# Swapping side chains on a minibinder for YjaB

The target is the putative N-acetyltransferase YjaB from Eubacteriales.

Target sequence: MIRLFEFRDLDRIMEIWLEGNLKAHPFIKEEYWRQNYETVRAVLPNAEVYVFEKDGEVQGFIGMDAEYIAGLFVAEGHRGQGIGHQLISEVKRKKRLSLHVYEKNTGAVAFYQAQGFRVENSMTEKENGEQEYLMVFHEGSE

Starting binder: SSKRLRRRLLQIIKRQIVRAVERAGPGDEAAVFRKFVEYMEDLRKAGLPEEDLEELVRVYEQAMREKREKQ

All structures and binding effects here are computed, and none has been checked by experiment.

## Helix 1 and its approach to the target

The starting binder is the first template, and the first mutant is Leu5→Phe/Arg6→Phe/Ile12→Tyr. In helix 1, Leu5 nestles against target Tyr32, Trp33 and Asn36, Arg6 grazes Asn36, and Ile12 rests on target Asp65. Predicted affinity falls sharply. The model cannot place this binder reliably, so contacts offer no explanation, though the added aromatic bulk may be hard to fit.

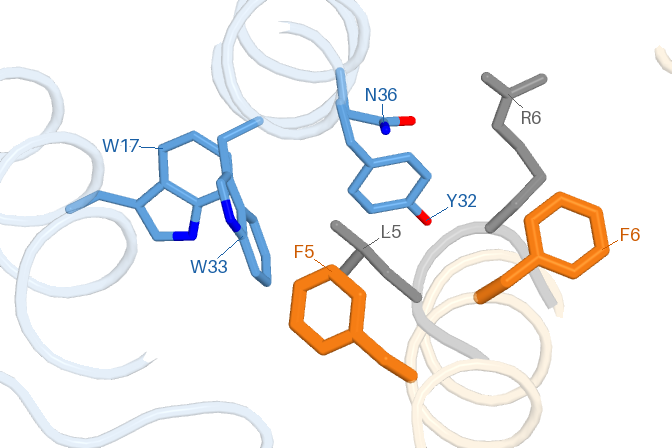
Leu5→Phe/Arg6→Phe laid onto the template's pose, with old side chains gray, new ones orange, and target Trp17, Tyr32, Trp33 and Asn36 blue. In every panel, a dashed line is a polar contact in that particular model; the discussion ignores those that don't recur across predictions.

Next is Arg15→Thr/Gln16→Arg/Asp42→Ser. Arg15 forms a salt bridge with target Asp65, Gln16 hydrogen-bonds to the backbone of target Asn46, and Asp42 in helix 2 brushes target Ala42. This mutant ranks far worse. Again no dependable binding mode emerges, leaving the cause open.

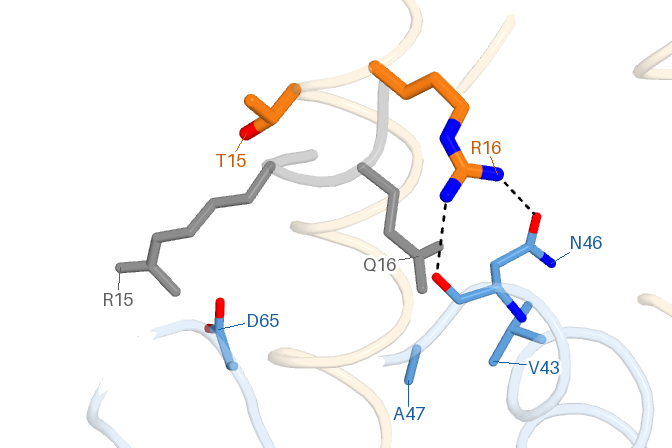
Gln16→Arg/Arg15→Thr beside target Val43, Asn46, Ala47 and Asp65.

Lys3→Thr/Ile12→Trp changes an N-terminal loop residue that skims target Tyr32, along with the isoleucine on target Asp65. The pair is predicted to strengthen binding and becomes the template. Thr3 sits against target Tyr32 and Glu127, while Trp12 reaches target Val43, Leu44, Ala47, Met64, Asp65 and Ala70. Binder Arg4 gains hydrogen bonds to target Thr124 and Glu125, and binder Arg7 pairs with Glu127. The indole filling a largely hydrophobic pocket is a plausible reason, although neither swap is tested alone.

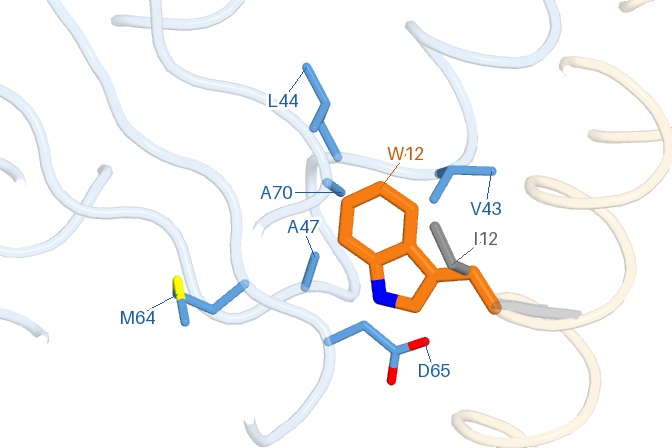
Ile12→Trp among target Val43, Leu44, Ala47, Met64, Asp65 and Ala70.

## Helix 2 and its neighbors on helix 1

In Tyr39→Phe/Arg44→Ala/Asp52→Gln, only Tyr39 starts with a steady contact, leaning from helix 2 onto target Asn46. Arg44 lies in the same helix and Asp52 in helix 3. The result ranks far below the template. Phe39 only skims target Ala42, Val43 and Asn46, binder Gln16 lets go of Asn46, and binder Arg7 loses its salt bridge. The tyrosine hydroxyl may help seat this edge, or the other swaps may disturb the binder's fold.

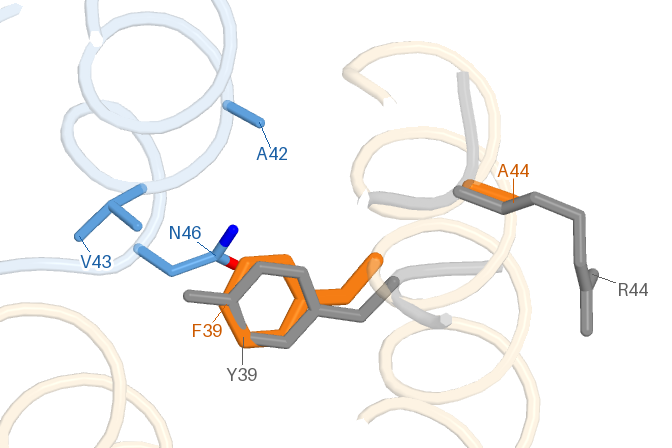
Tyr39→Phe/Arg44→Ala, shown with target Ala42, Val43 and Asn46.

Arg4→Gly/Arg15→Lys/Tyr39→Phe combines that ring swap with two in helix 1. Arg4 lies along target residues Met123 to Glu125 and pairs with Glu132, while Arg15 pairs with target Asp65. Binding is predicted to weaken greatly. Lys15 keeps the salt bridge, but Gly4 and Phe39 make only glancing contact and the binder shifts. Glycine could be loosening the start of the helix.

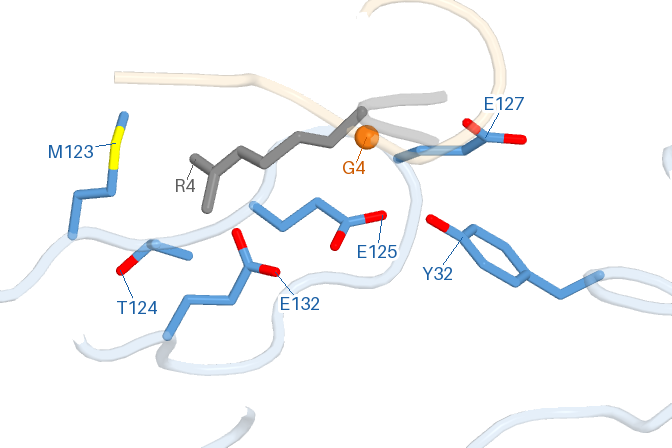
Arg4→Gly near target Met123, Thr124, Glu125 and Glu132.

Ile13→Ser/Tyr39→Phe alters the residues resting on target Val43 and Asn46, respectively. Predicted affinity drops steeply. Both replacements hardly reach the target, and binder Gln16 loses its hydrogen bond to Asn46. Serine is probably too small and polar to cover a valine, though its effect cannot be separated from that of Phe39.

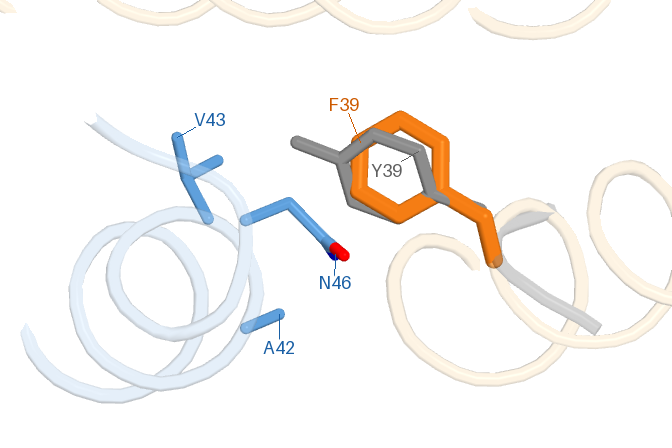
Tyr39→Phe facing target Ala42, Val43 and Asn46.

With Thr3→Ala/Gln16→Leu/Tyr39→Gln, the swaps fall on the threonine against target Tyr32 and Glu127 and on both residues holding target Asn46. The mutant ranks much worse. Ala3 bonds to Glu127 through its backbone, Leu16 touches target Asn46 and Ala47, and Gln39 scarcely meets Asn46. Binder Arg7 also loses its salt bridge. Thinner packing at positions 3 and 39 may be responsible.

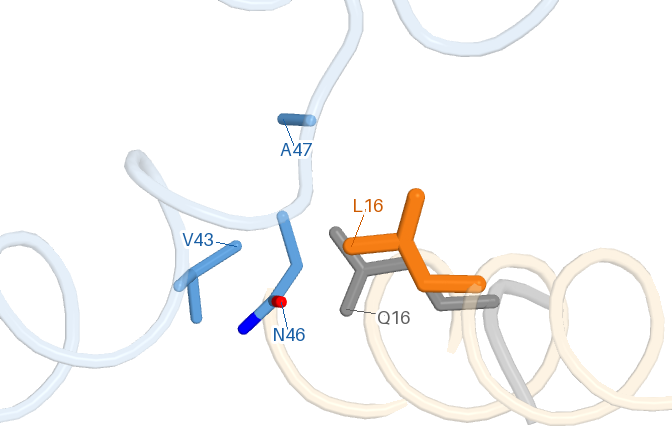
Gln16→Leu next to target Val43, Asn46 and Ala47.

## The N-terminal segment and the middle of helix 1

Ser2→Asn/Arg8→Leu replaces a loop serine that brushes target Glu127 and an arginine that hydrogen-bonds to target His100 and pairs with Glu132. A large fall in predicted affinity follows. Asn2 makes no lasting contact, and Leu8 settles against target Tyr68 and Ala70. That nonpolar contact probably cannot make up for the arginine's charge and hydrogen bonding.

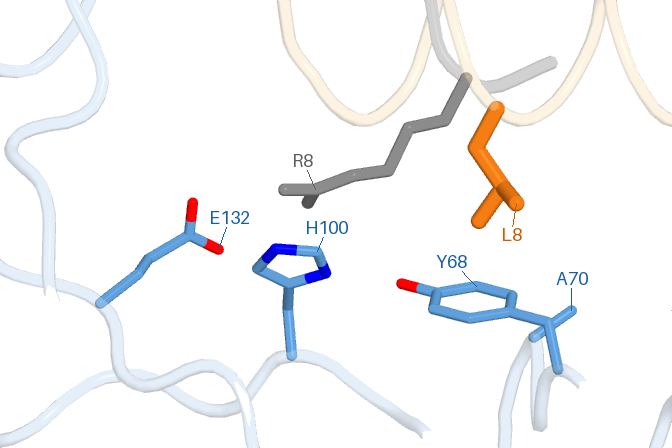
Arg8→Leu with target Tyr68, Ala70, His100 and Glu132.

In Gln16→Met/Ala46→Gly, the glutamine starts out bonded to target Asn46, and the helix 2 alanine rests on target Glu38. This pair is predicted to weaken binding substantially. Met16 lies against target Asn46 and Ala47, Gly46 hydrogen-bonds through its backbone to target Thr39, and binder Leu9 leaves target Asn36. Losing alanine's methyl group and helix preference may outweigh the new bonding.

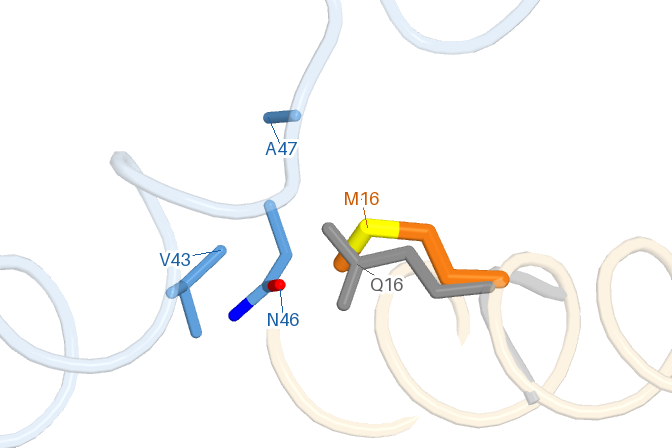
Gln16→Met alongside target Val43, Asn46 and Ala47.

Thr3→Asn/Arg4→Lys/Tyr39→Phe revisits the threonine on target Tyr32 and Glu127, the arginine spanning target Met123 to Glu125 and Glu132, and the tyrosine on target Asn46. It ranks far worse. Asn3 keeps the same partners, Lys4 retains Glu125 and the Glu132 salt bridge, and Phe39 moves to target Val43. However, binder Trp12 loses target Leu44 and Met64, which suggests that changes at the edges can unseat the central ring.

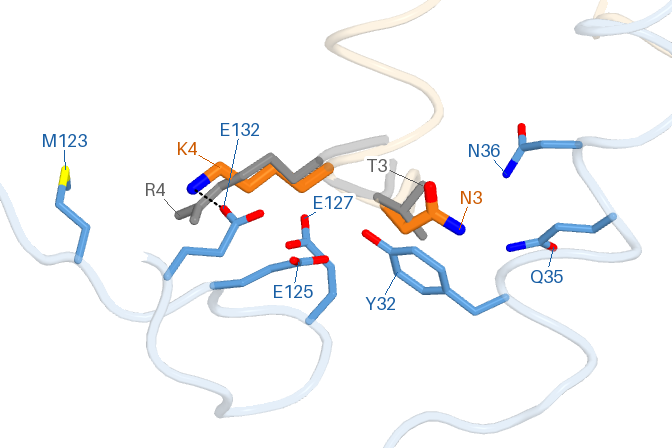
Arg4→Lys/Thr3→Asn near target Tyr32, Met123, Glu125, Glu127 and Glu132.

The next mutant is Ser2→Pro/Leu5→Met/Tyr39→Phe. Ser2 grazes target Glu127, Tyr39 meets target Asn46, and Leu5 fits against target Tyr32, Trp33 and Asn36, with its backbone bonded to Tyr32. Predicted binding is much weaker. Met5 trades Tyr32 for target Trp17, Pro2 and Phe39 touch only lightly, and binder Arg7 loses its salt bridge. Branched leucine may suit this aromatic patch better than flexible methionine, but Phe39 confounds the comparison.

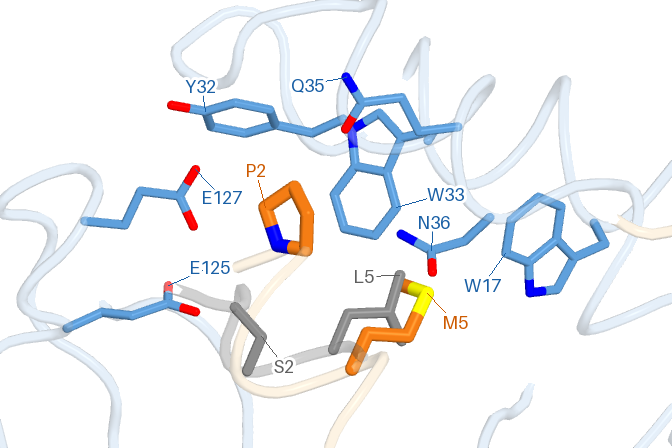
Leu5→Met/Ser2→Pro with target Trp17, Tyr32, Trp33, Asn36 and Glu127.

Thr3→Asn/Trp12→Lys/Ala46→Ser changes the threonine by target Tyr32, the tryptophan in the pocket around target Leu44 and Met64, and the alanine on target Glu38. Predicted affinity falls a long way, and the binder docks differently. Lys12 merely skims target Asn46, Ala47, Glu48 and Asp65, Asn3 engages target Tyr32 and Trp33, and Ser46 meets target Ala42. A slender, charged chain is probably a poor substitute for the broad indole.

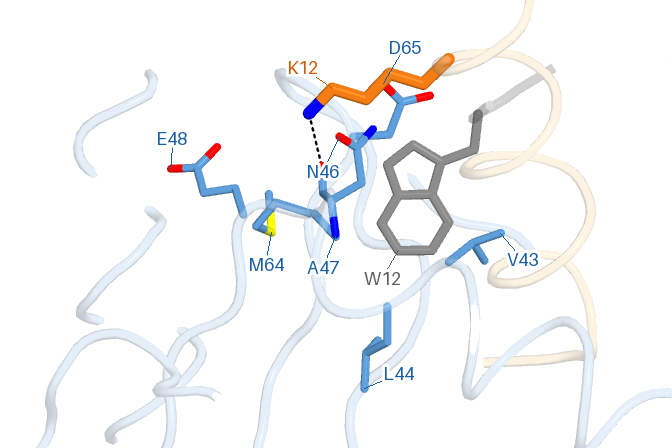
Trp12→Lys amid target Val43, Leu44, Ala47, Glu48, Met64 and Asp65.

## The flanks of helix 1 and the loop after helix 2

Arg4→Leu/Arg6→Gln/Arg15→Ser replaces three arginines. Arg4 and Arg15 form salt bridges with target Glu132 and Asp65, and Arg6 hydrogen-bonds to target Asn36. The mutant ranks better and takes over as the template. Leu4 lies against target Glu125 and keeps the backbone hydrogen bond to it, Gln6 both bonds to and presses against Asn36, and Ser15 hydrogen-bonds to Asp65. Those salt bridges prove dispensable in this combination, as does binder Gln16's hydrogen bond, which also disappears. A closer fit at Asn36 or less charge repulsion within this arginine-rich helix could explain the gain.

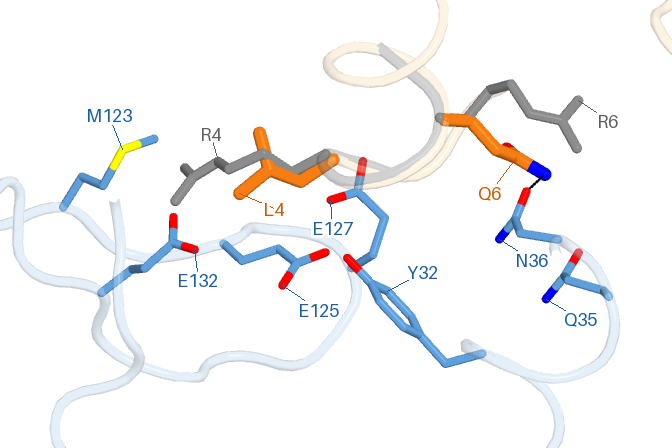
Arg4→Leu/Arg6→Gln beside target Asn36, Met123, Glu125 and Glu132.

Leu5→Met/Tyr39→Phe/Leu48→Met alters the leucine by target Tyr32 and Trp33, the tyrosine now against target Val43 and Asn46, and a loop leucine just reaching target Thr39. It is predicted to weaken binding markedly. Met5 adds target Trp17 but drops the backbone bond to Tyr32, Phe39 keeps only Asn46, and Met48 has no steady partner. Binder Gln6 and Arg7 lose their polar links too, so the start of helix 1 may be seated less well.

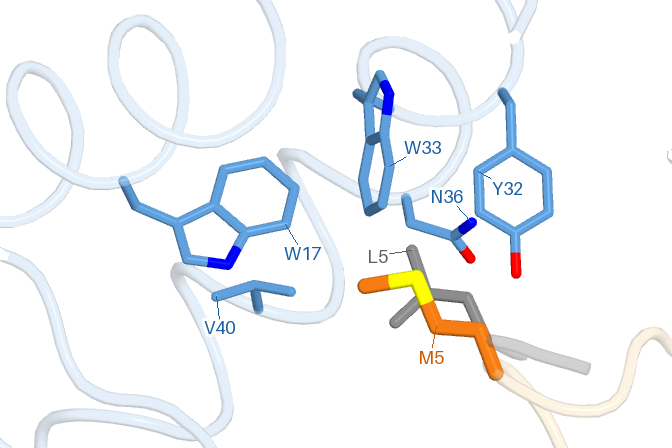
Leu5→Met among target Trp17, Tyr32, Trp33, Asn36 and Val40.

In Arg19→Val/Leu48→Phe, the helix 1 arginine begins in a salt bridge with target Asp65, and the loop leucine grazes target Thr39. The ranking is far worse. Phe48 makes fuller contact with Thr39, but Val19 holds nothing on the target. With binder Arg15 already gone, Arg19 may be the positive partner that Asp65 needs, and valine also tends to disfavor helices.

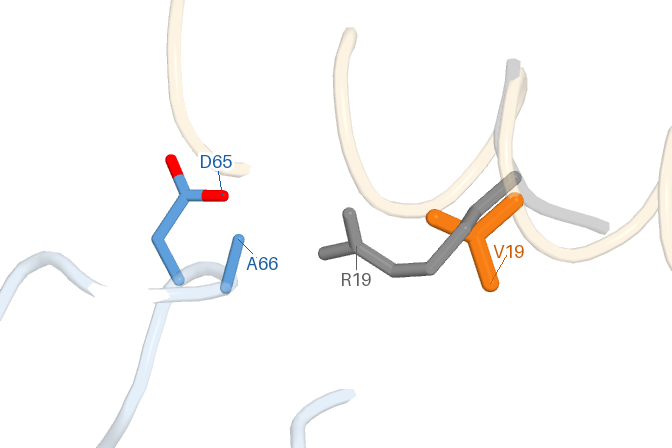
Arg19→Val opposite target Asp65 and Ala66.

Ser2→Pro/Gln16→Ile exchanges the serine brushing target Glu127 and the glutamine lying on target Asn46. Predicted affinity is essentially unchanged, and the template stays. Pro2 remains peripheral, and Ile16 covers target Asn46 and Ala47. Binder Leu48 settles onto target Thr39 as binder Tyr39 leaves target Val43. Both swapped positions seem to have some latitude, unless their effects cancel.

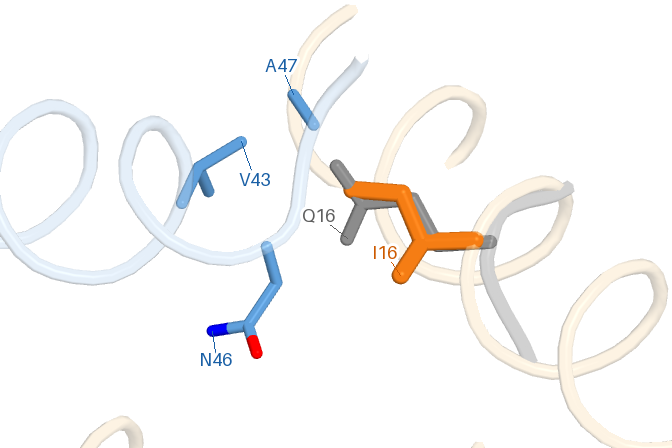
Gln16→Ile against target Val43, Asn46 and Ala47.

## What YjaB wants from a binder

The best design carries Lys3→Thr/Arg4→Leu/Arg6→Gln/Ile12→Trp/Arg15→Ser and ranks far better than the start, with a confidently predicted interface.

Final binder: SSTLLQRRLLQWIKSQIVRAVERAGPGDEAAVFRKFVEYMEDLRKAGLPEEDLEELVRVYEQAMREKREKQ

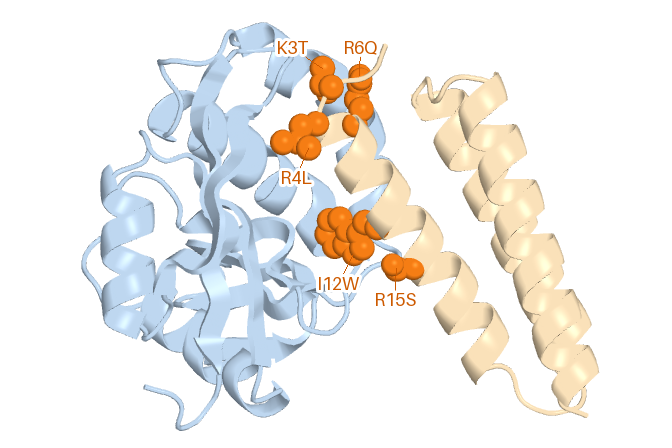
The final complex, with the target pale blue, the binder pale orange and the changed side chains as orange spheres.

The predictions favor a helix 1 anchored by tryptophan at position 12, which fills the pocket lined by target Val43, Leu44, Ala47, Met64 and Ala70 and hydrogen-bonds to the Met64 backbone. Binder Leu5, Leu9 and Ile13 supply an aliphatic stripe along the target helix from Tyr32 to Val43, with binder Thr3 and Leu4 covering target Tyr32 and Glu125. From helix 2, Tyr39 and Ala46 support the edge.

Positive charge appears useful in particular places: binder Arg7, Arg8 and Arg19 pair with target Glu127, Glu132 and Asp65. Neutral residues are favored as a set at binder positions 4, 6 and 15, with hydrogen-bonding side chains at the latter two. Positions 2 and 16 look more permissive.

The models argue against lysine at binder position 12, glycine at 4 or 46, serine at 13, and replacing Leu5, Arg8, Arg19 or Tyr39. Every mutant lacking Tyr39 ranks far worse, even with phenylalanine in its place. Because the swaps always come in groups, each of these single-position preferences remains an inference.